Q: What is the target, and where does the binder sit?

A: It is a STAS domain-containing protein, possibly just one domain of it. The site is a mostly helical surface, with aliphatic and aromatic side chains interspersed with polar ones. All structures and outcomes here are computed predictions, not measurements.

Q: The target sequence is: MTTKLAVRNPGVLELIGNVDRDTVPELWKNIQSVNFDLPEMELALDKVKRFDSAGLVMLIHLLEHAKNRKCHIMLSFVPDELKILFQLYNVESVIEKHI

The starting binder, a 94-residue minibinder, is: MSELLKKALEVAEKIDKAAEKSKNPQAKFIFFQFIALLIRALAIGDEEFLKKVEEAHEQVDELLEKPKNEEEEKKAIEIAEKIFEELVEELKSR

The predicted pose of the binder on its target:
């Protein structure tokens, strides 16, 4: 399965696959080609197979990338594994506006 | 890829490797807390603070490799926690 950011529906993006140290560099290249031209978009995470610290770093950067383009991302279908990472890395306050 | 994101990913990998080789759960938790600081540095776009997080975790990594027994390890962990707390206080001023 190829890791990517894709359009699921108008106004709804999705991350698919492993989002980790091995995949983030190529994934970020893909992200830069996606349009964030709505004031609010949903990012669905129900097809993410794995997150690690690199994936979390990339996710935070993605939220800021969209914000710089005046697009507020709301995360949906957040896997329990990722919620555990939010707690483990004490970043719940960074993410709270996006859930 | 932005230079700040590229740097943050490189530092995260170093911290993760340090955490992975640590067998003491308290030491592992300290490294996880360094990931939290790294993420916050990235979120506010503070390149200088990100560099300080990198340097501090390297100092902590070296500190935690030296102990030869549990008493030395406990003291090293206490010093590592102080180093981390100094960065937390610095973050508040930014």
């Amino acid at each position: 399965m190829t890791t990517k950011l894709a359009v699921r529906n108008p106004g709804v993006l999705e991350l698919i696959g492993n989002v980790d140290r091995d995949t983030v560099p190529e994934l970020w290249k893909n992200i830069q080609s996606v349009n964030f031209d709505l004031p609010e978009m949903e990012l669905a995470l129900d097809k993410v197979k794995r997150f690690d610290s690199a994936g979390l770093v990339m996710l935070i950067h993605l939220l800021e990338h969209a914000k710089n383009r005046k697009c507020h991302i709301m995360l949906s279908f957040v896997p329990d594994e990722l919620k555990i990472l939010f707690q483990l890395y004490n970043v719940e306050s960074v993410i709270e506006k996006h859930i | 890829m932005s230079e700040l994101l590229k740097k943050a990913l490189e530092v995260a990998e170093k911290i993760d490797k340090a955490a992975e080789k640590s067998k003491n759960p308290q030491a592992k938790f300290i490294f996880f807390q360094f990931i939290a600081l790294l993420i916050r540095a990235l979120a506010i776009g503070d390149e200088e603070f990100l560099k300080k997080v990198e340097e501090a975790h390297e100092q902590v990594d070296e500190l935690l490799e030296k102990p030869k027994n549990e008493e030395e390890e406990k003291k090293a962990i206490e010093i590592a926690e102080k180093i981390f707390e100094e960065l937390v206080e610095e973050l508040k001023s930014r």

How do they meet?

A: The binder's N-terminus and helix 1 lie along target R21, V24, P25, W28, S53, A54, V57 and H61. Its helix 2 covers target L56, I60 and the stretch from L88 to V94. Each trial is compared with the parent sequence, the best design up to that point.

Q: The first trial is I35->A, in helix 2 of the binder. What happens?

A: It is predicted to be deleterious. I35 rests against target S53 and Y89, and with alanine the complex can no longer be modelled with confidence. The branched hydrocarbon probably fills space that a methyl group cannot. I35 stays.

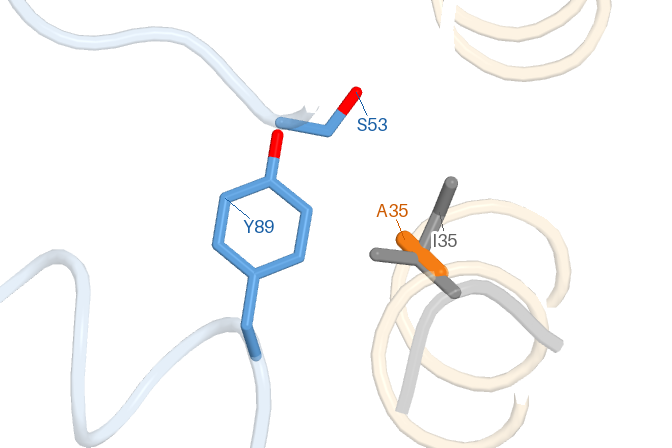
I35->A beside target S53 and Y89, with the old side chain in gray, the new in orange and target residues in blue. Each close-up shows one of several predicted models, with close polar atoms joined by dashes; some don't hold up in repeat predictions, and the text doesn't count them.

Q: What about E13->Y, in helix 1?

A: The calculation finds it neutral. E13 lies against target R21 and forms a salt bridge with it. Tyrosine keeps the contact but has no charge to pair, and binder M1 also loses target W28. The salt bridge appears dispensable, and the parent sequence is unchanged.

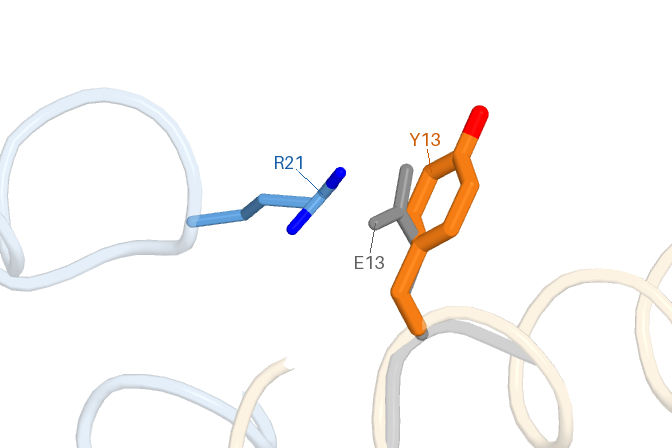
E13->Y next to target R21.

Q: And I39->F, in helix 2?

A: This is also predicted to be neutral. I39 sits among target L56, I60 and V91, and the ring extends to V57 and Y89 as well. Other contacts shift both ways: binder L5 gains target V57, for example, while binder F32 loses target Y89 and binder R40 loses its hydrogen bond to the target N90 backbone. The gains and losses may cancel. I39 is retained.

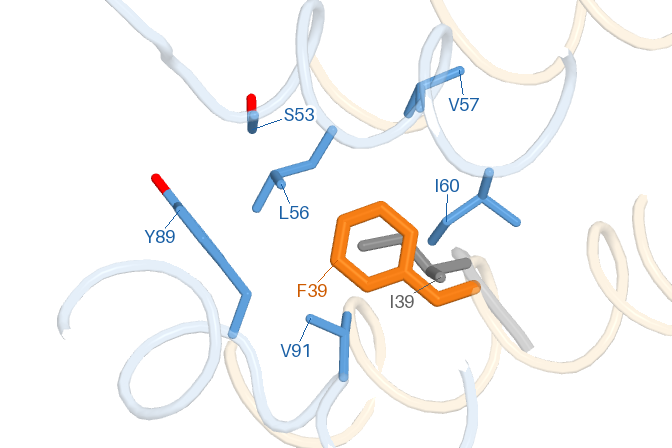
I39->F among target L56, V57, I60, Y89 and V91.

Q: How does L5->F, early in helix 1, fare?

A: It gives a large predicted gain. Leucine touches target W28 and H61, and phenylalanine keeps both while reaching V57 and M58. A broad, flat ring probably fills this aromatic and aliphatic hollow more completely. Nearby, target V57 trades its contact with binder L42 for one with binder I39. F5 enters the parent sequence.

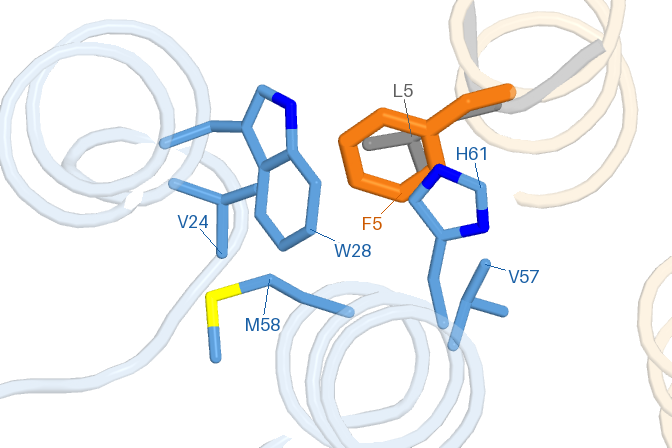
L5->F with target W28, V57, M58 and H61.

Q: What does D16->Y do, further along that helix?

A: The calculation strongly disfavors it. D16 hydrogen-bonds to target S53, whereas the tyrosine variant yields no reliable placement of the binder. Losing a compact hydrogen-bond acceptor, adding a bulky ring, or both could be responsible. D16 remains.

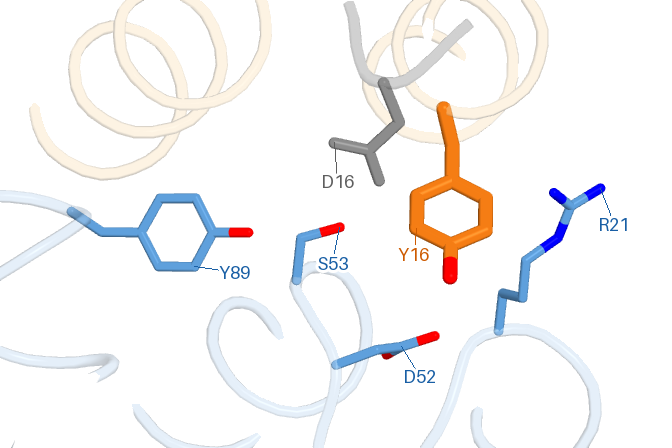
D16->Y near target R21, D52, S53 and Y89.

Q: Next is A43->F, in helix 2.

A: That is a predicted loss. Alanine only grazes target I60 and E64, while phenylalanine presses against E64 and V94. The added contact does not pay, perhaps because it puts a nonpolar ring beside a carboxylate that prefers water. The edit is dropped.

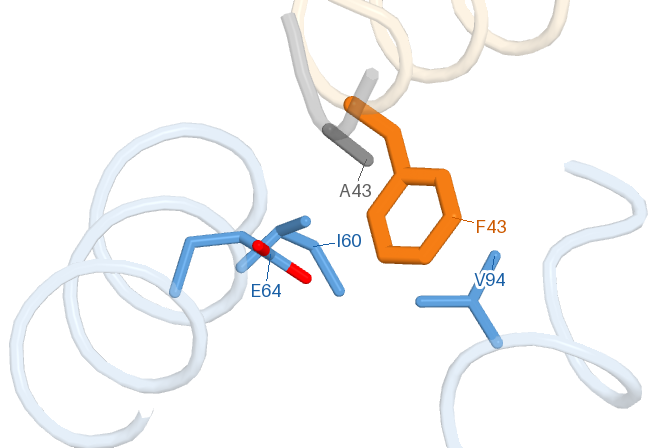
A43->F with target I60, E64 and V94.

Q: What about M1->V, at the binder's N-terminus?

A: It is predicted to be strongly deleterious. Methionine lies over target P25 and W28, but valine leaves both and merely brushes H61. A long, flexible side chain can drape over those rings, and a short, branched one probably cannot reach. M1 is kept.

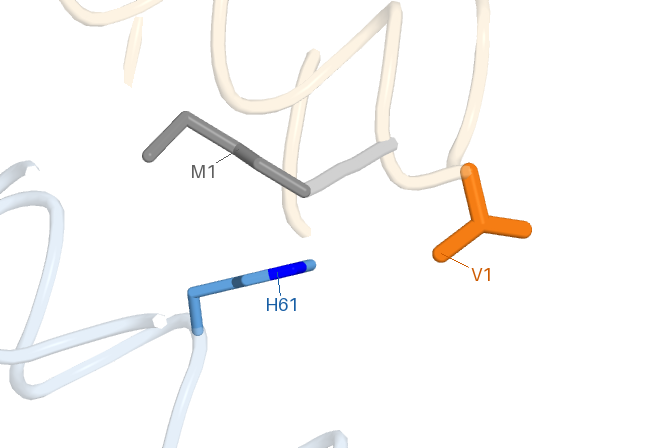
M1->V near target H61, with the old binder laid onto the new pose.

Q: And L42->V, back in helix 2?

A: The calculation strongly favors it. Leucine contacts target H61, and valine contacts both I60 and H61, although binder I39 loses target V57. The smaller side chain may let the helix settle better against the target, but so modest a change in contacts does not fully explain so large an effect. V42 joins F5 in the parent sequence.

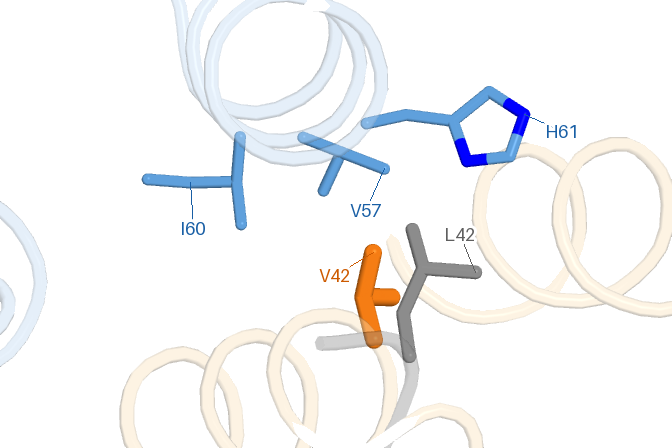
L42->V beside target V57, I60 and H61.

Q: How does S2->L, in the N-terminal loop, turn out?

A: It brings a large predicted loss. S2, which hydrogen-bonds to target H61 in the starting design, only skims it in the parent sequence. Leucine makes a glancing contact with target W28 instead, and binder M1 comes off target P25. Serine often caps the start of a helix, so replacing it may unsettle the terminus and its neighboring methionine. S2 stays.

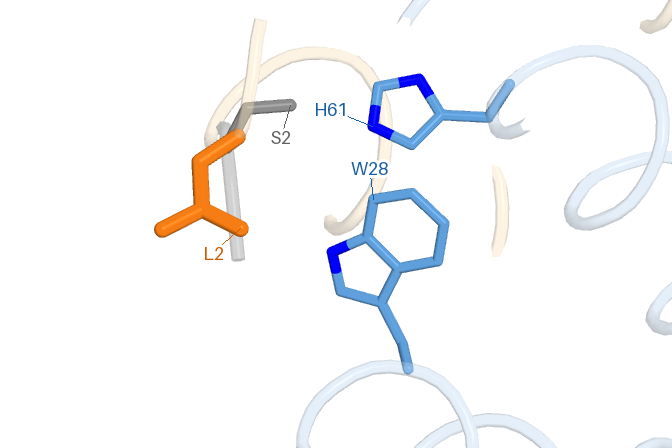
S2->L near target W28 and H61.

Q: What comes of R40->K, in helix 2?

A: The prediction is neutral. Arginine hydrogen-bonds to the target N90 backbone and to S93, and leans on V94. Lysine keeps the positive charge but has only faint contact with these residues. The hydrogen bonds seem to add little, possibly because water can satisfy the same groups. R40 is left in place.

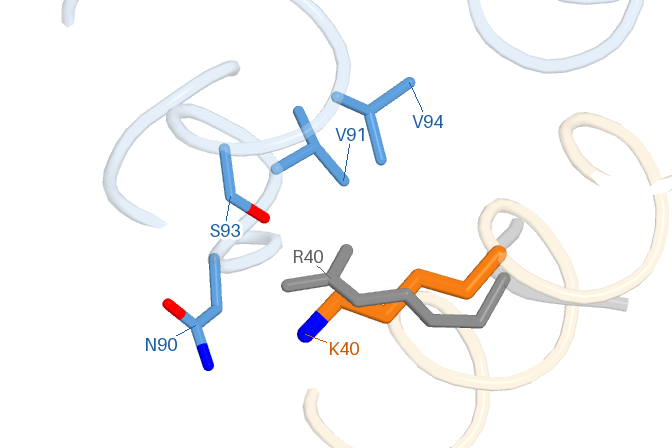
R40->K with target N90, S93 and V94.

Q: And A36->G, a turn earlier in that helix?

A: It is predicted to be beneficial. Alanine sits against target Y89, while glycine has only light contact with Y89 and V91. The contacts do not explain the gain. Glycine usually costs helix stability, but removing the methyl group might ease a tight approach to the target. G36 is carried forward with F5 and V42.

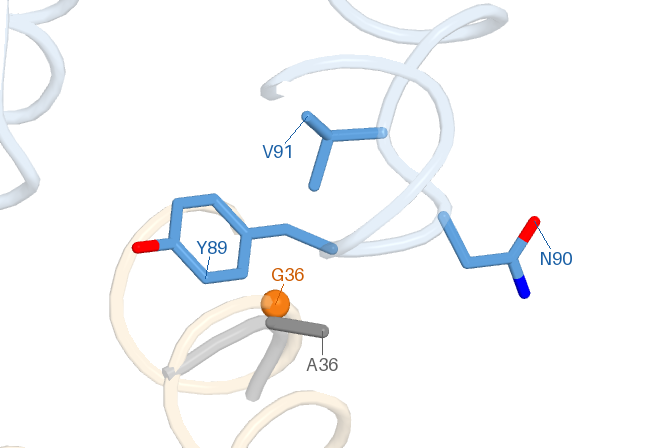
A36->G beside target Y89, N90 and V91.

Q: What is the effect of A8->K, in helix 1?

A: It is disfavored by the calculation. Alanine is just within reach of target V57. Lysine lies along target H61 and hydrogen-bonds to it, but binder F5 loses target V57. The long, charged side chain may disturb the ring's seating at a cost that the new bond cannot repay. A8 is retained.

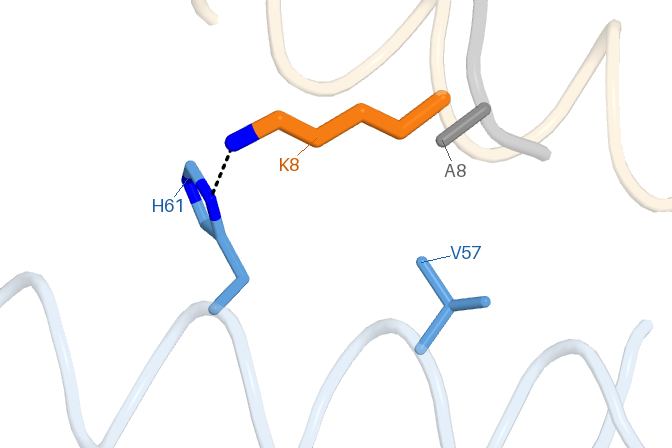
A8->K with target V57 and H61.

Q: What about E13->D?

A: No change is predicted. In the current parent sequence, E13 touches target R21 without a salt bridge, and the shorter aspartate forms one. As with tyrosine, whether this position pairs its charge with the arginine seems to matter little. E13 stays.

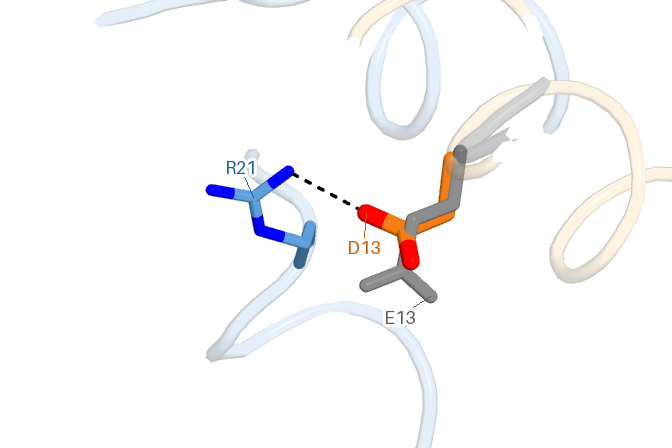
E13->D next to target R21.

Q: How does F32->W, in helix 2, compare?

A: It comes out neutral in the calculation. Phenylalanine and tryptophan both rest on target L88 and Y89. The larger ring is accommodated but finds no new partner, and it is not adopted.

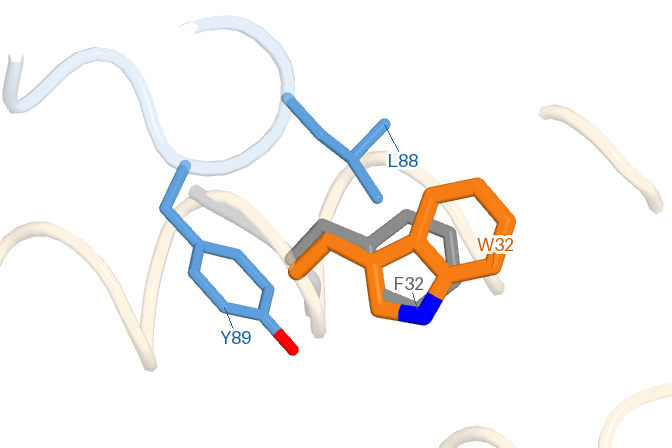
F32->W against target L88 and Y89.

Q: And F32->A at the same position?

A: This too is predicted to be neutral. Even alanine reaches target L88 and Y89, which suggests that the part of the side chain nearest the backbone supplies what contact is useful. The parent sequence keeps F32.

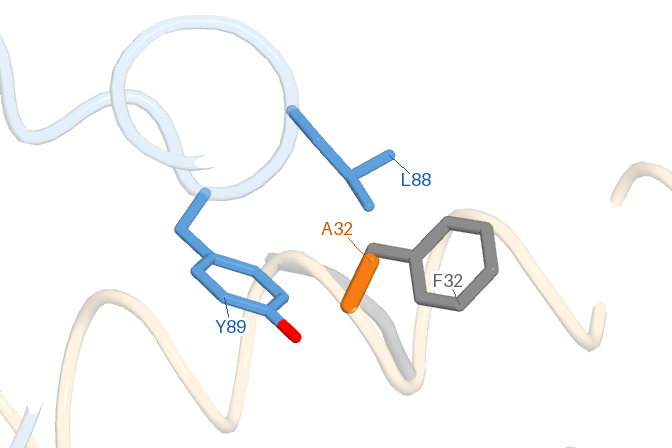
F32->A against target L88 and Y89.

Q: What does A12->V do, in helix 1?

A: The calculation shows neither gain nor loss. Valine turns alanine's slight contact with target S53 and V57 into closer packing. However, binder E13 loses target R21 and binder I35 loses target S53, so the extra bulk may only redistribute contact. A12 remains.

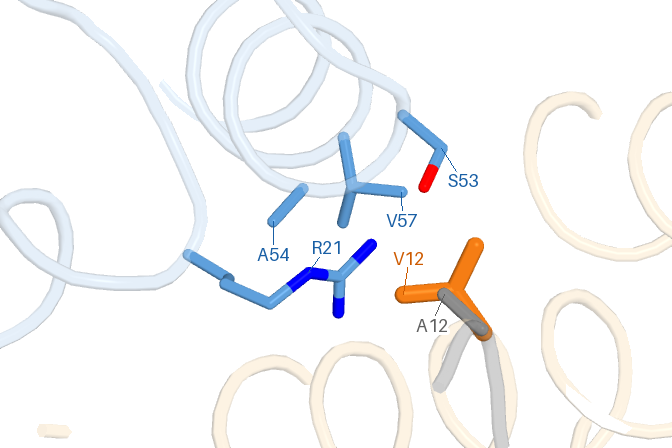
A12->V with target R21, S53, A54 and V57.

Q: What about F32->L?

A: It is neutral in the predictions. Leucine meets target L88 and Y89 just as phenylalanine does. Together with tryptophan and alanine, it suggests that neither size nor aromaticity matters much here. F32 stays.

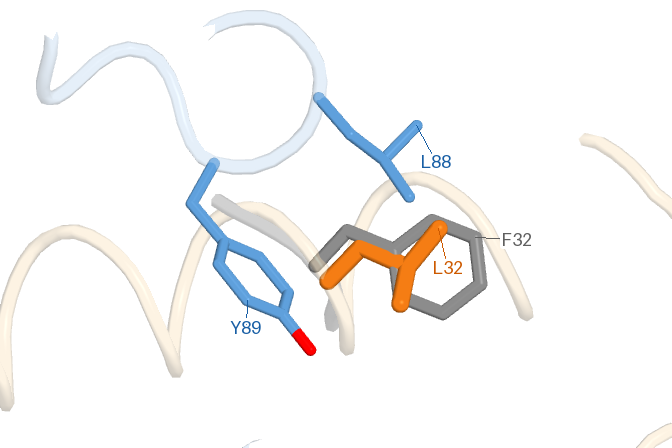
F32->L against target L88 and Y89.

Q: And I39->V?

A: That is predicted to be neutral. In this parent sequence, I39 contacts target L56, I60, Y89 and V91, and valine gives up only Y89. Since phenylalanine is also tolerated in the starting design, covering L56, I60 and V91 with a nonpolar group seems to suffice. I39 is kept.

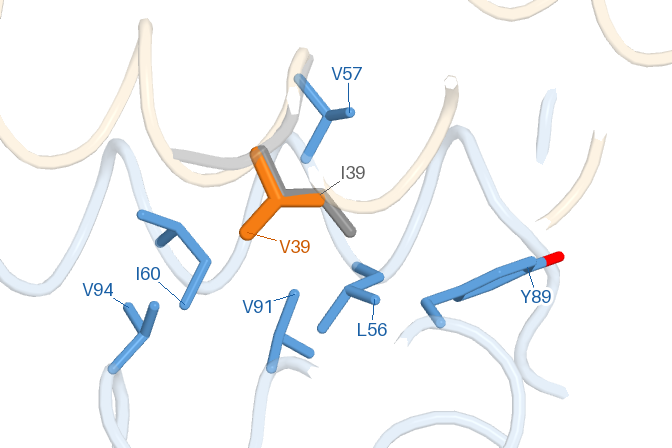
I39->V among target L56, I60, Y89 and V91.

Q: Which design is best overall?

A: The one carrying L5->F/A36->G/L42->V, a large predicted gain over the start, with a confidently modelled interface. Its sequence is: MSELFKKALEVAEKIDKAAEKSKNPQAKFIFFQFIGLLIRAVAIGDEEFLKKVEEAHEQVDELLEKPKNEEEEKKAIEIAEKIFEELVEELKSR

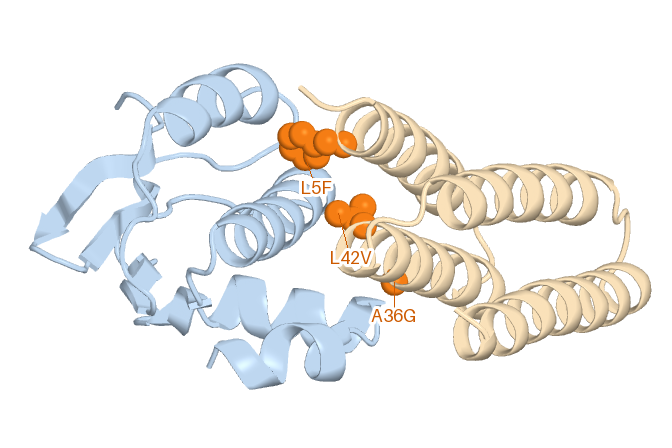
The final complex, with the target in pale blue, the binder in pale orange and the side chains that differ from the start as orange spheres.

Q: What does this target want from a binder?

A: The predictions favor an aromatic ring at binder position 5, set among target W28, V57, M58 and H61, and a long methionine at position 1 over target P25 and W28, with serine beside it. They favor keeping D16, the hydrogen-bond partner of target S53, and a substantial nonpolar side chain at position 35 against target S53 and Y89. Binder L9 also covers target V24, A54 and V57, though no trial tests it.

Along helix 2, the predictions favor compact residues: glycine at 36 near target Y89, valine at 42 by target H61, and alanine at 43. Positions 32 and 39 accept nonpolar side chains of varied size, and neither a salt bridge from position 13 nor the hydrogen bonds of binder R40 appear essential.

The calculations argue against shortening binder M1 or I35, and against leucine at 2, lysine at 8, tyrosine at 16 and phenylalanine at 43. Added bulk is favored where it appears to fill the hollow by target W28 and M58, while extra contacts elsewhere do not by themselves bring a predicted gain.